A methionine lies exposed on a strand of the CRISPR-associated endoribonuclease Cas2, its flexible, nonpolar side chain followed directly in the sequence by two lysines. That mixture of greasy and charged surface runs through the site considered here, which a 70-residue minibinder covers with its second and third helices and the loop between them. Every structure and every outcome described below comes from computation, not from measurement.

The target sequence is: MYLIIVYDIKVERVNKVKSFLRQNLYWIQNSVFEGEVTKSEYNYILSELKKIVDENEDSIIIYKFRTDNAMKKEIIGIEKSPIGEIL

The starting binder sequence is: MVEEVERASRAFEAAKGKGPEAPRKALKEFLRLLEKYHKENGEEETEETKEVAKELFKFFLSIREALRAQ

Predicted starting complex, target first:
Amino acid sequence: MYLIIVYDIKVERVNKVKSFLRQNLYWIQNSVFEGEVTKSEYNYILSELKKIVDENEDSIIIYKFRTDNAMKKEIIGIEKSPIGEIL
Amino acid sequence: MVEEVERASRAFEAAKGKGPEAPRKALKEFLRLLEKYHKENGEEETEETKEVAKELFKFFLSIREALRAQ
């Protein structure tokens, strides 16, 4: 499956999120990471991100593209519009 | 919605050789279309929604290729 991750994280935690995502995915620009992952890798990434973020303040949106052309959206924390955050 | 994605993809293909701003703008448009996709379709998995998702992913891959070339 393929992930596109867009985030808006408070400064206290943002560097930890970036460091984790760099180990597992590719930075494309601003607050956007992308990459191909297995189901096990996805579950691991989701679990670790939930340990770092404050779900009352932070926003992570995960777009998941499957090989059968199904697309899903997962949210950690609050949902924020990604357009303003990626510029 | 397939037509809207195809138009955005064609506009990007026409513009991508004309400077570094084209891929950045295309990524913003791609994310807008993703938001629109989920707003209109939710988690519905039909032939139609899968066709849109396929075109969205193709558009993303062309943007990624252009950004890597910079």

Each trial makes one or more replacements in the best design so far and is compared with that design. Replacements always refer to the binder.

Trial 1 makes R24N/F60N in the starting design. Binder R24, in helix 2, rests against target Q29, while F60, in helix 3, sits among target Y2, I4, I28 and E34. The pair is predicted to weaken binding greatly. N24 holds no lasting contact, and N60 forms a hydrogen bond to target E34 but gives up the ring's packing. A small amide is probably poor cover for this largely nonpolar patch, although the two replacements are not tested separately here.

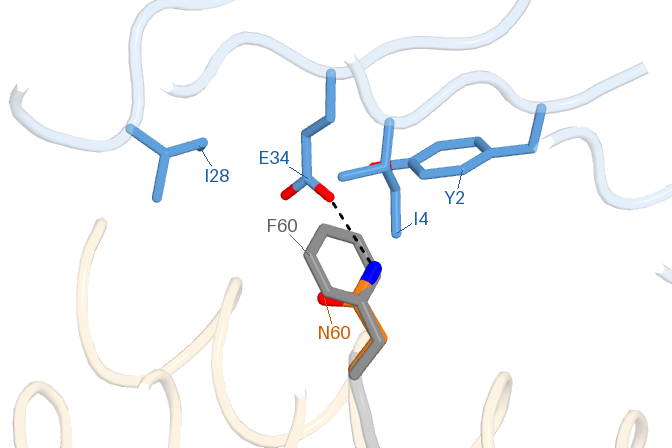
F60N beside target Y2, I4, I28 and E34, with the old side chain in gray, the new one in orange and target residues in blue. Here and below, any dashes link polar atoms that lie close in one sampled model; the discussion ignores those that don't recur across predictions.

Trial 2 introduces A53E/K54R in helix 3. Binder A53 only grazes target F65, N69 and M71, and K54 leans on target N69. Computed binding goes down. E53 reaches target A70 and M71 and hydrogen-bonds to the M71 backbone, but R54 finds no steady partner. Salt bridges from binder E45 to target R66 and from binder K50 to target D68 also disappear, so the new contacts may come at the expense of the neighboring charge network.

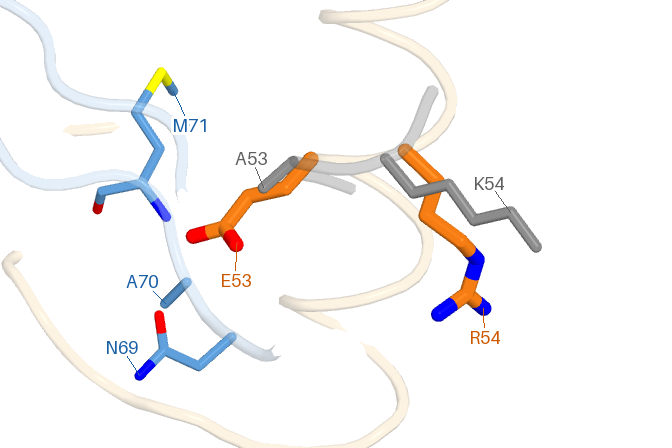
A53E and K54R with target N69, A70 and M71.

Trial 3 tests R24K alone, where the arginine touches target Q29. Predicted binding is essentially unchanged, and the starting design is retained. The lysine lies against Q29 as well, suggesting that either long, positive side chain can supply this contact.

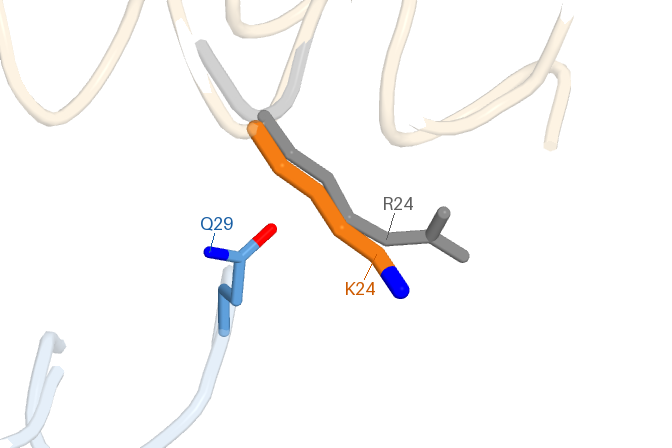
R24K next to target Q29.

Trial 4 combines L27Q/L56I. Binder L27 contacts target Q29, while L56 is only just within reach of target F65 and M71. The calculation disfavors the pair. Q27 hydrogen-bonds to target Q29 and N30, I56 remains marginal, and binder R24 loses its contact with Q29. Polar groups must shed water to pair at an interface, and the new hydrogen bonds may not repay that cost.

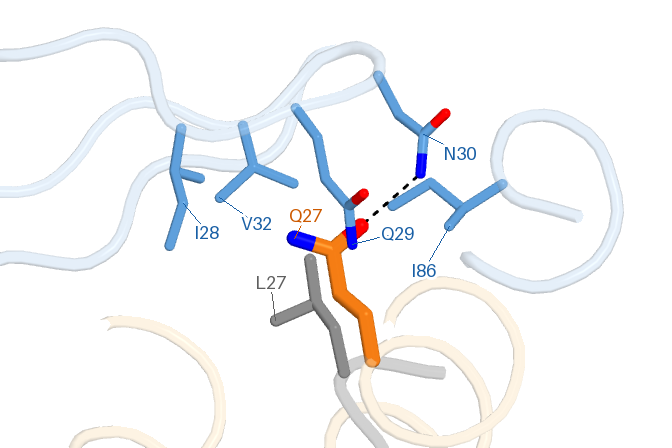
L27Q among target I28, Q29, N30, V32 and I86.

Trial 5 alters both helices with L34K/F57I. Binder L34 lies on target Y63 and M71, and F57 on target Y2 and F65. The combination is predicted to destabilize the complex severely. The binder can no longer be placed reliably on the target, so there are no new contacts to interpret. A charge pressed against Y63 and M71 is one possible cause, and a poorly fitting β-branched side chain at binder position 57 is another.

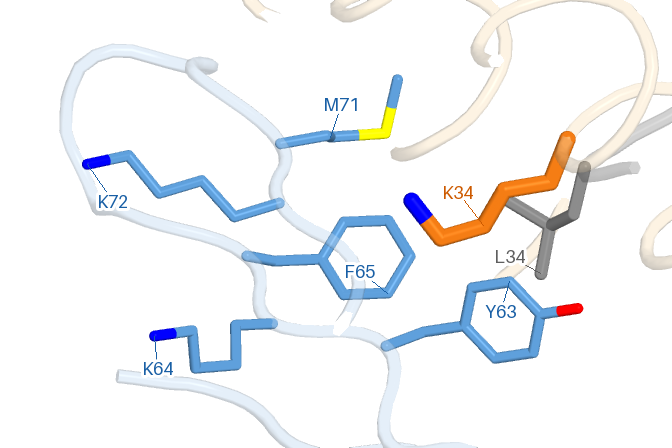
L34K with target Y63, K64, F65, M71 and K72.

Trial 6 makes R32D/L67V, replacing residues that touch target I83 and I28, respectively. Computed binding stays about level, and neither replacement is kept. D32 hardly reaches I83, whereas V67 still meets I28, now joined by binder L27. The arginine's contact appears dispensable, and a smaller nonpolar side chain seems sufficient at binder position 67.

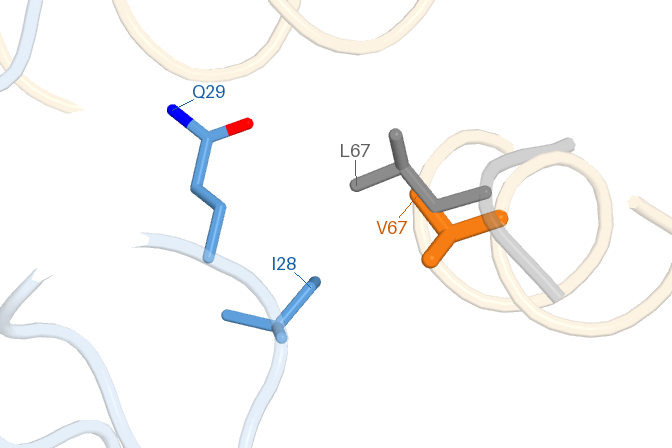
L67V near target I28 and Q29.

Trial 7 is the single replacement L31K, at a helix 2 leucine that rests on target I86. It is predicted to weaken binding. K31 makes only glancing contact with target V6, I83 and G84, and binder R24 comes away from target Q29. These nonpolar surroundings offer the lysine no countercharge, so it probably sacrifices packing for nothing in return.

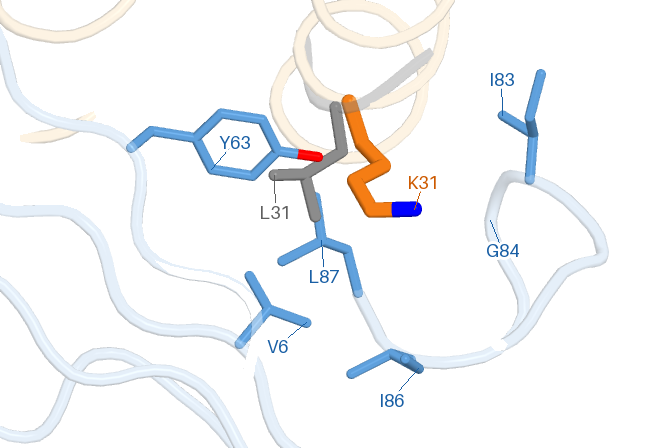
L31K amid target V6, Y63, I83, G84, I86 and L87.

Trial 8 tries Y37F/F57L. Binder Y37 covers target M71, and F57 meets target Y2 and F65. The calculation shows no clear preference, so the starting design stands. Both new side chains keep their predecessors' partners. Elsewhere, binder E35 gains a salt bridge to target K73, while binder H38 loses target Y63 and K72. Neither the hydroxyl of Y37 nor the ring of F57 seems essential.

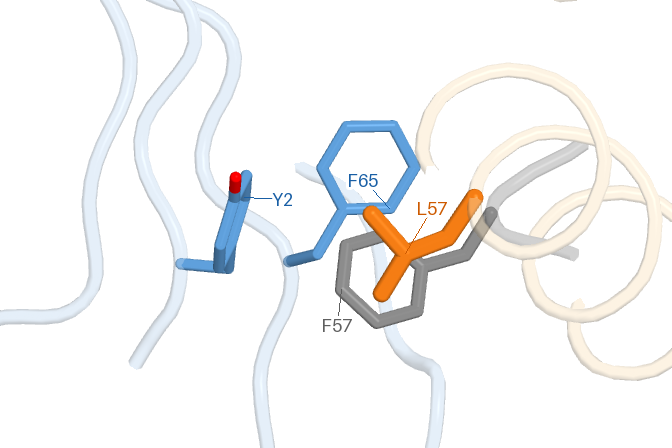
F57L against target Y2 and F65.

Trial 9 pairs L31F/F57K, where the leucine touches target I86 and the phenylalanine touches target Y2 and F65. Computed binding goes up sharply, and this becomes the best design so far, with both replacements carried forward. F31 nestles among target I4, V6, V32, Y63, P82 and L87. K57 still lies along target Y2 and F65, presumably using its hydrocarbon stem, and binder L61 now also meets Y2. The likeliest explanation is that the new ring fills a hydrophobic pocket that leucine left largely empty, though a contribution from K57 cannot be excluded.

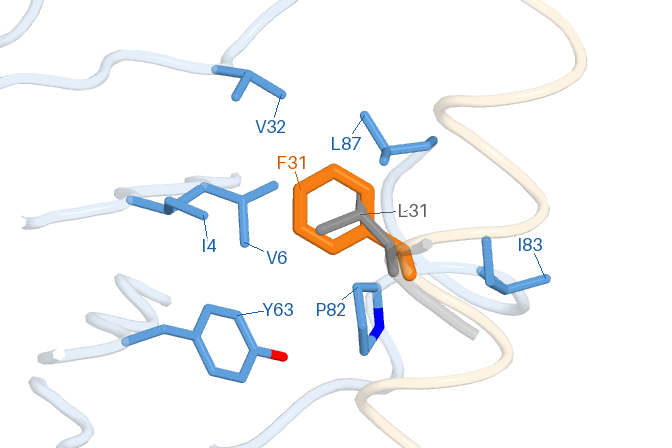
L31F with target I4, V6, V32, Y63, P82, I83 and L87.

Trial 10 applies K57S/R64M to this new design. Binder K57 contacts target Y2 and F65, while R64 lies against target I28 and E34 and forms a salt bridge with the latter. The pair is strongly disfavored by the calculation. S57 scarcely reaches target F65 and M71, and M64 retains only I28. Serine is probably too short to cover the target's aromatic rings, and the lost charge pair may add to the penalty.

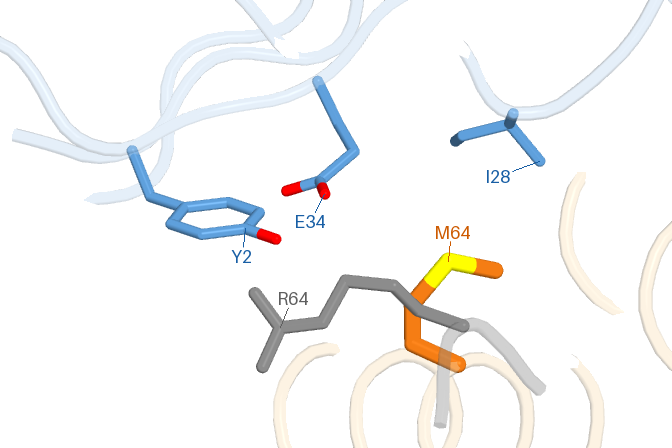
R64M beside target Y2, I28 and E34.

Trial 11 makes F30D/E43Q. Binder F30 touches target I4, and the loop residue E43 brushes target K72. Predicted binding hardly moves, and the pair is not adopted. D30 has no persistent contact, Q43 stays at the fringe of K72, and binder E35 picks up a hydrogen bond to target Y63 and a salt bridge to target K73. Either F30 contributes little, or the gains elsewhere offset its loss.

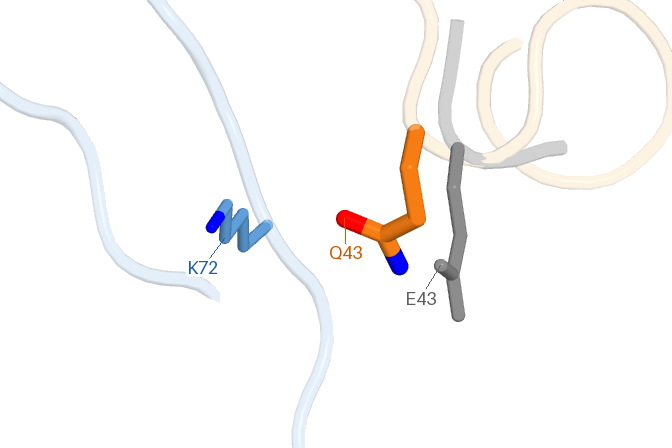
E43Q near target K72.

Trial 12 enlarges a side chain that rests on target I28, with L67F. The modelled stability of the complex is about the same, so leucine stays. The ring reaches target Q29 as well as I28. Since valine was also tolerated, this position near the end of helix 3 probably lies at the rim, where extra contact is worth little.

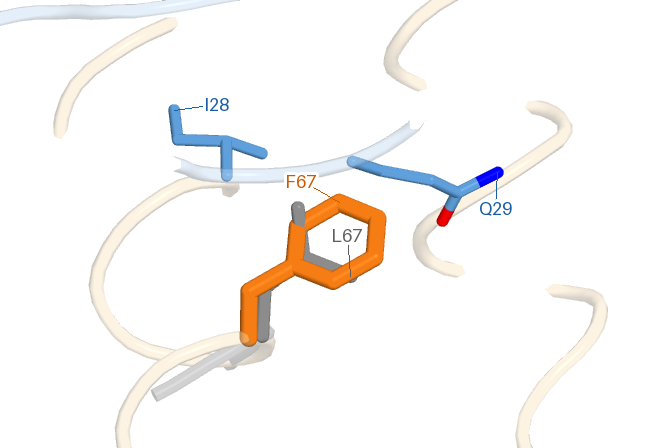
L67F alongside target I28 and Q29.

Trial 13 tests E43Q/F60L. Binder E43 skims target K72, while F60 engages target Y2, I4, I28 and E34. Computed binding goes down steeply. Q43 settles against K72, and L60 keeps Y2, I4 and I28 but loses E34. Because E43Q was part of a neutral pair in trial 11, suspicion falls on F60L. Together with trial 1, this suggests that the site needs the size and flat shape of a ring, which nonpolar character alone does not provide.

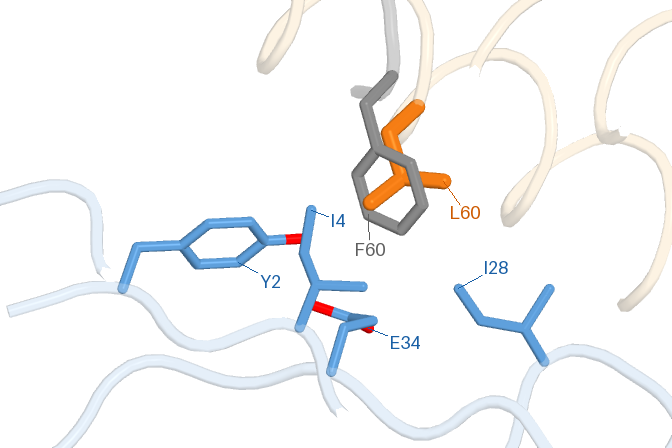
F60L among target Y2, I4, I28 and E34.

Trial 14 makes H38F in helix 2, where the histidine contacts target Y63, M71 and K73. The replacement is predicted to stabilize the complex and is carried into the best design so far. F38 keeps those partners and adds target K72, while binder E35 trades a hydrogen bond to target S81 for one to target Y63 and a salt bridge with K73. Phenylalanine is less polar than histidine and probably better suits a surface made of a tyrosine ring, a methionine and lysine stems. The same E35 shift accompanied no gain in trial 11, which points to the ring itself.

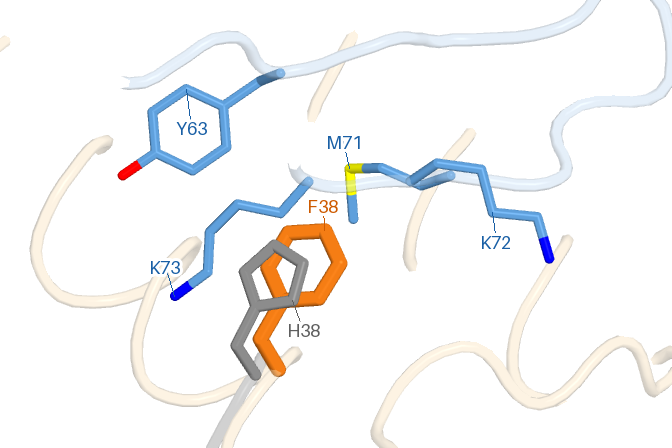
H38F with target Y63, M71, K72 and K73.

Trial 15 removes two charges through E45V/R64V. Binder E45 forms salt bridges with target R66 and K72 and touches A70, but sits near the like-charged target D68. Binder R64 hydrogen-bonds to target Y2, lies on I28 and pairs with E34. The calculation is indifferent to the change, which is set aside. V45 keeps target A70, V64 keeps target I28 and E34, and binder E43 takes over the salt bridge to K72. That compensation, along with relief of the repulsion, may balance the losses. The result also hints that K57S was the more costly replacement in trial 10.

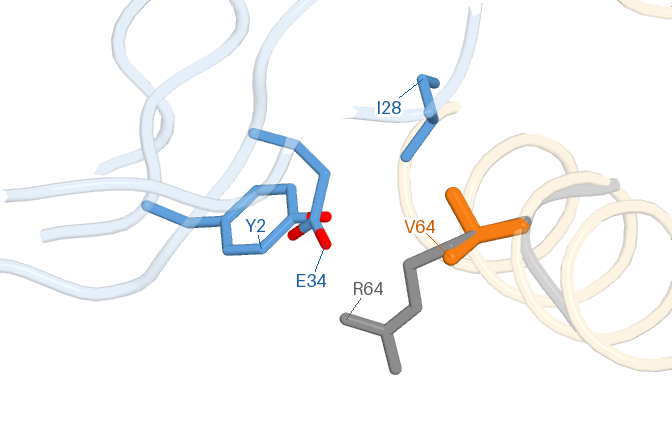
R64V next to target Y2, I28 and E34.

Trial 16 shortens two side chains with L34A/R68A. Binder L34 touches target Y63 and M71, and binder R68 forms a salt bridge with target E34. Computed binding holds roughly steady, and the best design so far is unchanged. A34 retains Y63, A68 loses touch with the target, and binder L56 comes into contact with M71. The salt bridge seems expendable, and L56 may supply the cover that M71 loses.

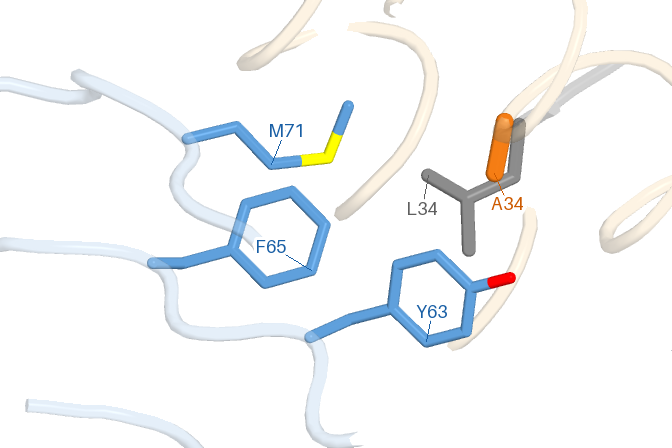
L34A with target Y63, F65 and M71.

Trial 17 makes E65D at a helix 3 position that has no regular contact with the target. Predicted binding is much the same, and glutamate is kept. The aspartate likewise finds no partner, so shortening the side chain while keeping its charge probably leaves the interface undisturbed.

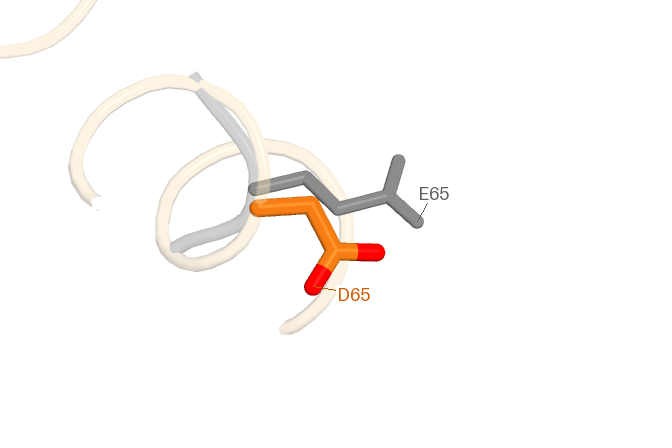
E65D, with no target residue close enough to be drawn.

The best design overall is the one from trial 14, carrying L31F/H38F/F57K. It is predicted to bind far more strongly than the starting design, and its interface is modelled with confidence.

Its sequence is: MVEEVERASRAFEAAKGKGPEAPRKALKEFFRLLEKYFKENGEEETEETKEVAKELKKFFLSIREALRAQ

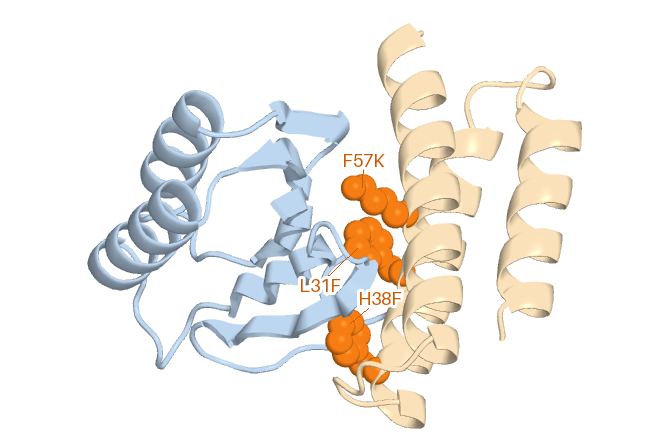
The whole final complex, with the target in pale blue, the binder in pale orange and the side chains that differ from the start as orange spheres.

Against this face of Cas2, the predictions favor aromatic rings seated on the nonpolar parts of the strands. Phenylalanine at binder position 31 occupies the pocket formed by target I4, V6, V32, Y63, P82, I83 and L87. Phenylalanine at binder position 38 covers target Y63, M71 and the adjacent lysines, and at position 60 it spans target Y2, I4, I28 and E34. Only the benefit of F38 is isolated by a single replacement, while the other two are inferred from pairs. Binder position 57 appears to need enough reach to lie on target Y2 and F65, which phenylalanine, leucine and lysine all provide.

The predictions disfavor lysine at binder position 31, as well as designs that shrink F60, put serine at 57, or combine lysine at 34 with isoleucine at 57. New hydrogen bonds from binder positions 27, 53 and 60 all occur in designs with lower computed binding. There is more freedom at binder positions 30, 32, 43, 65 and 67, and the salt bridges from 45, 64 and 68 can be given up with little predicted effect in at least one of the combinations tried. On this surface, the calculations favor well-fitted nonpolar packing over additional polar contacts.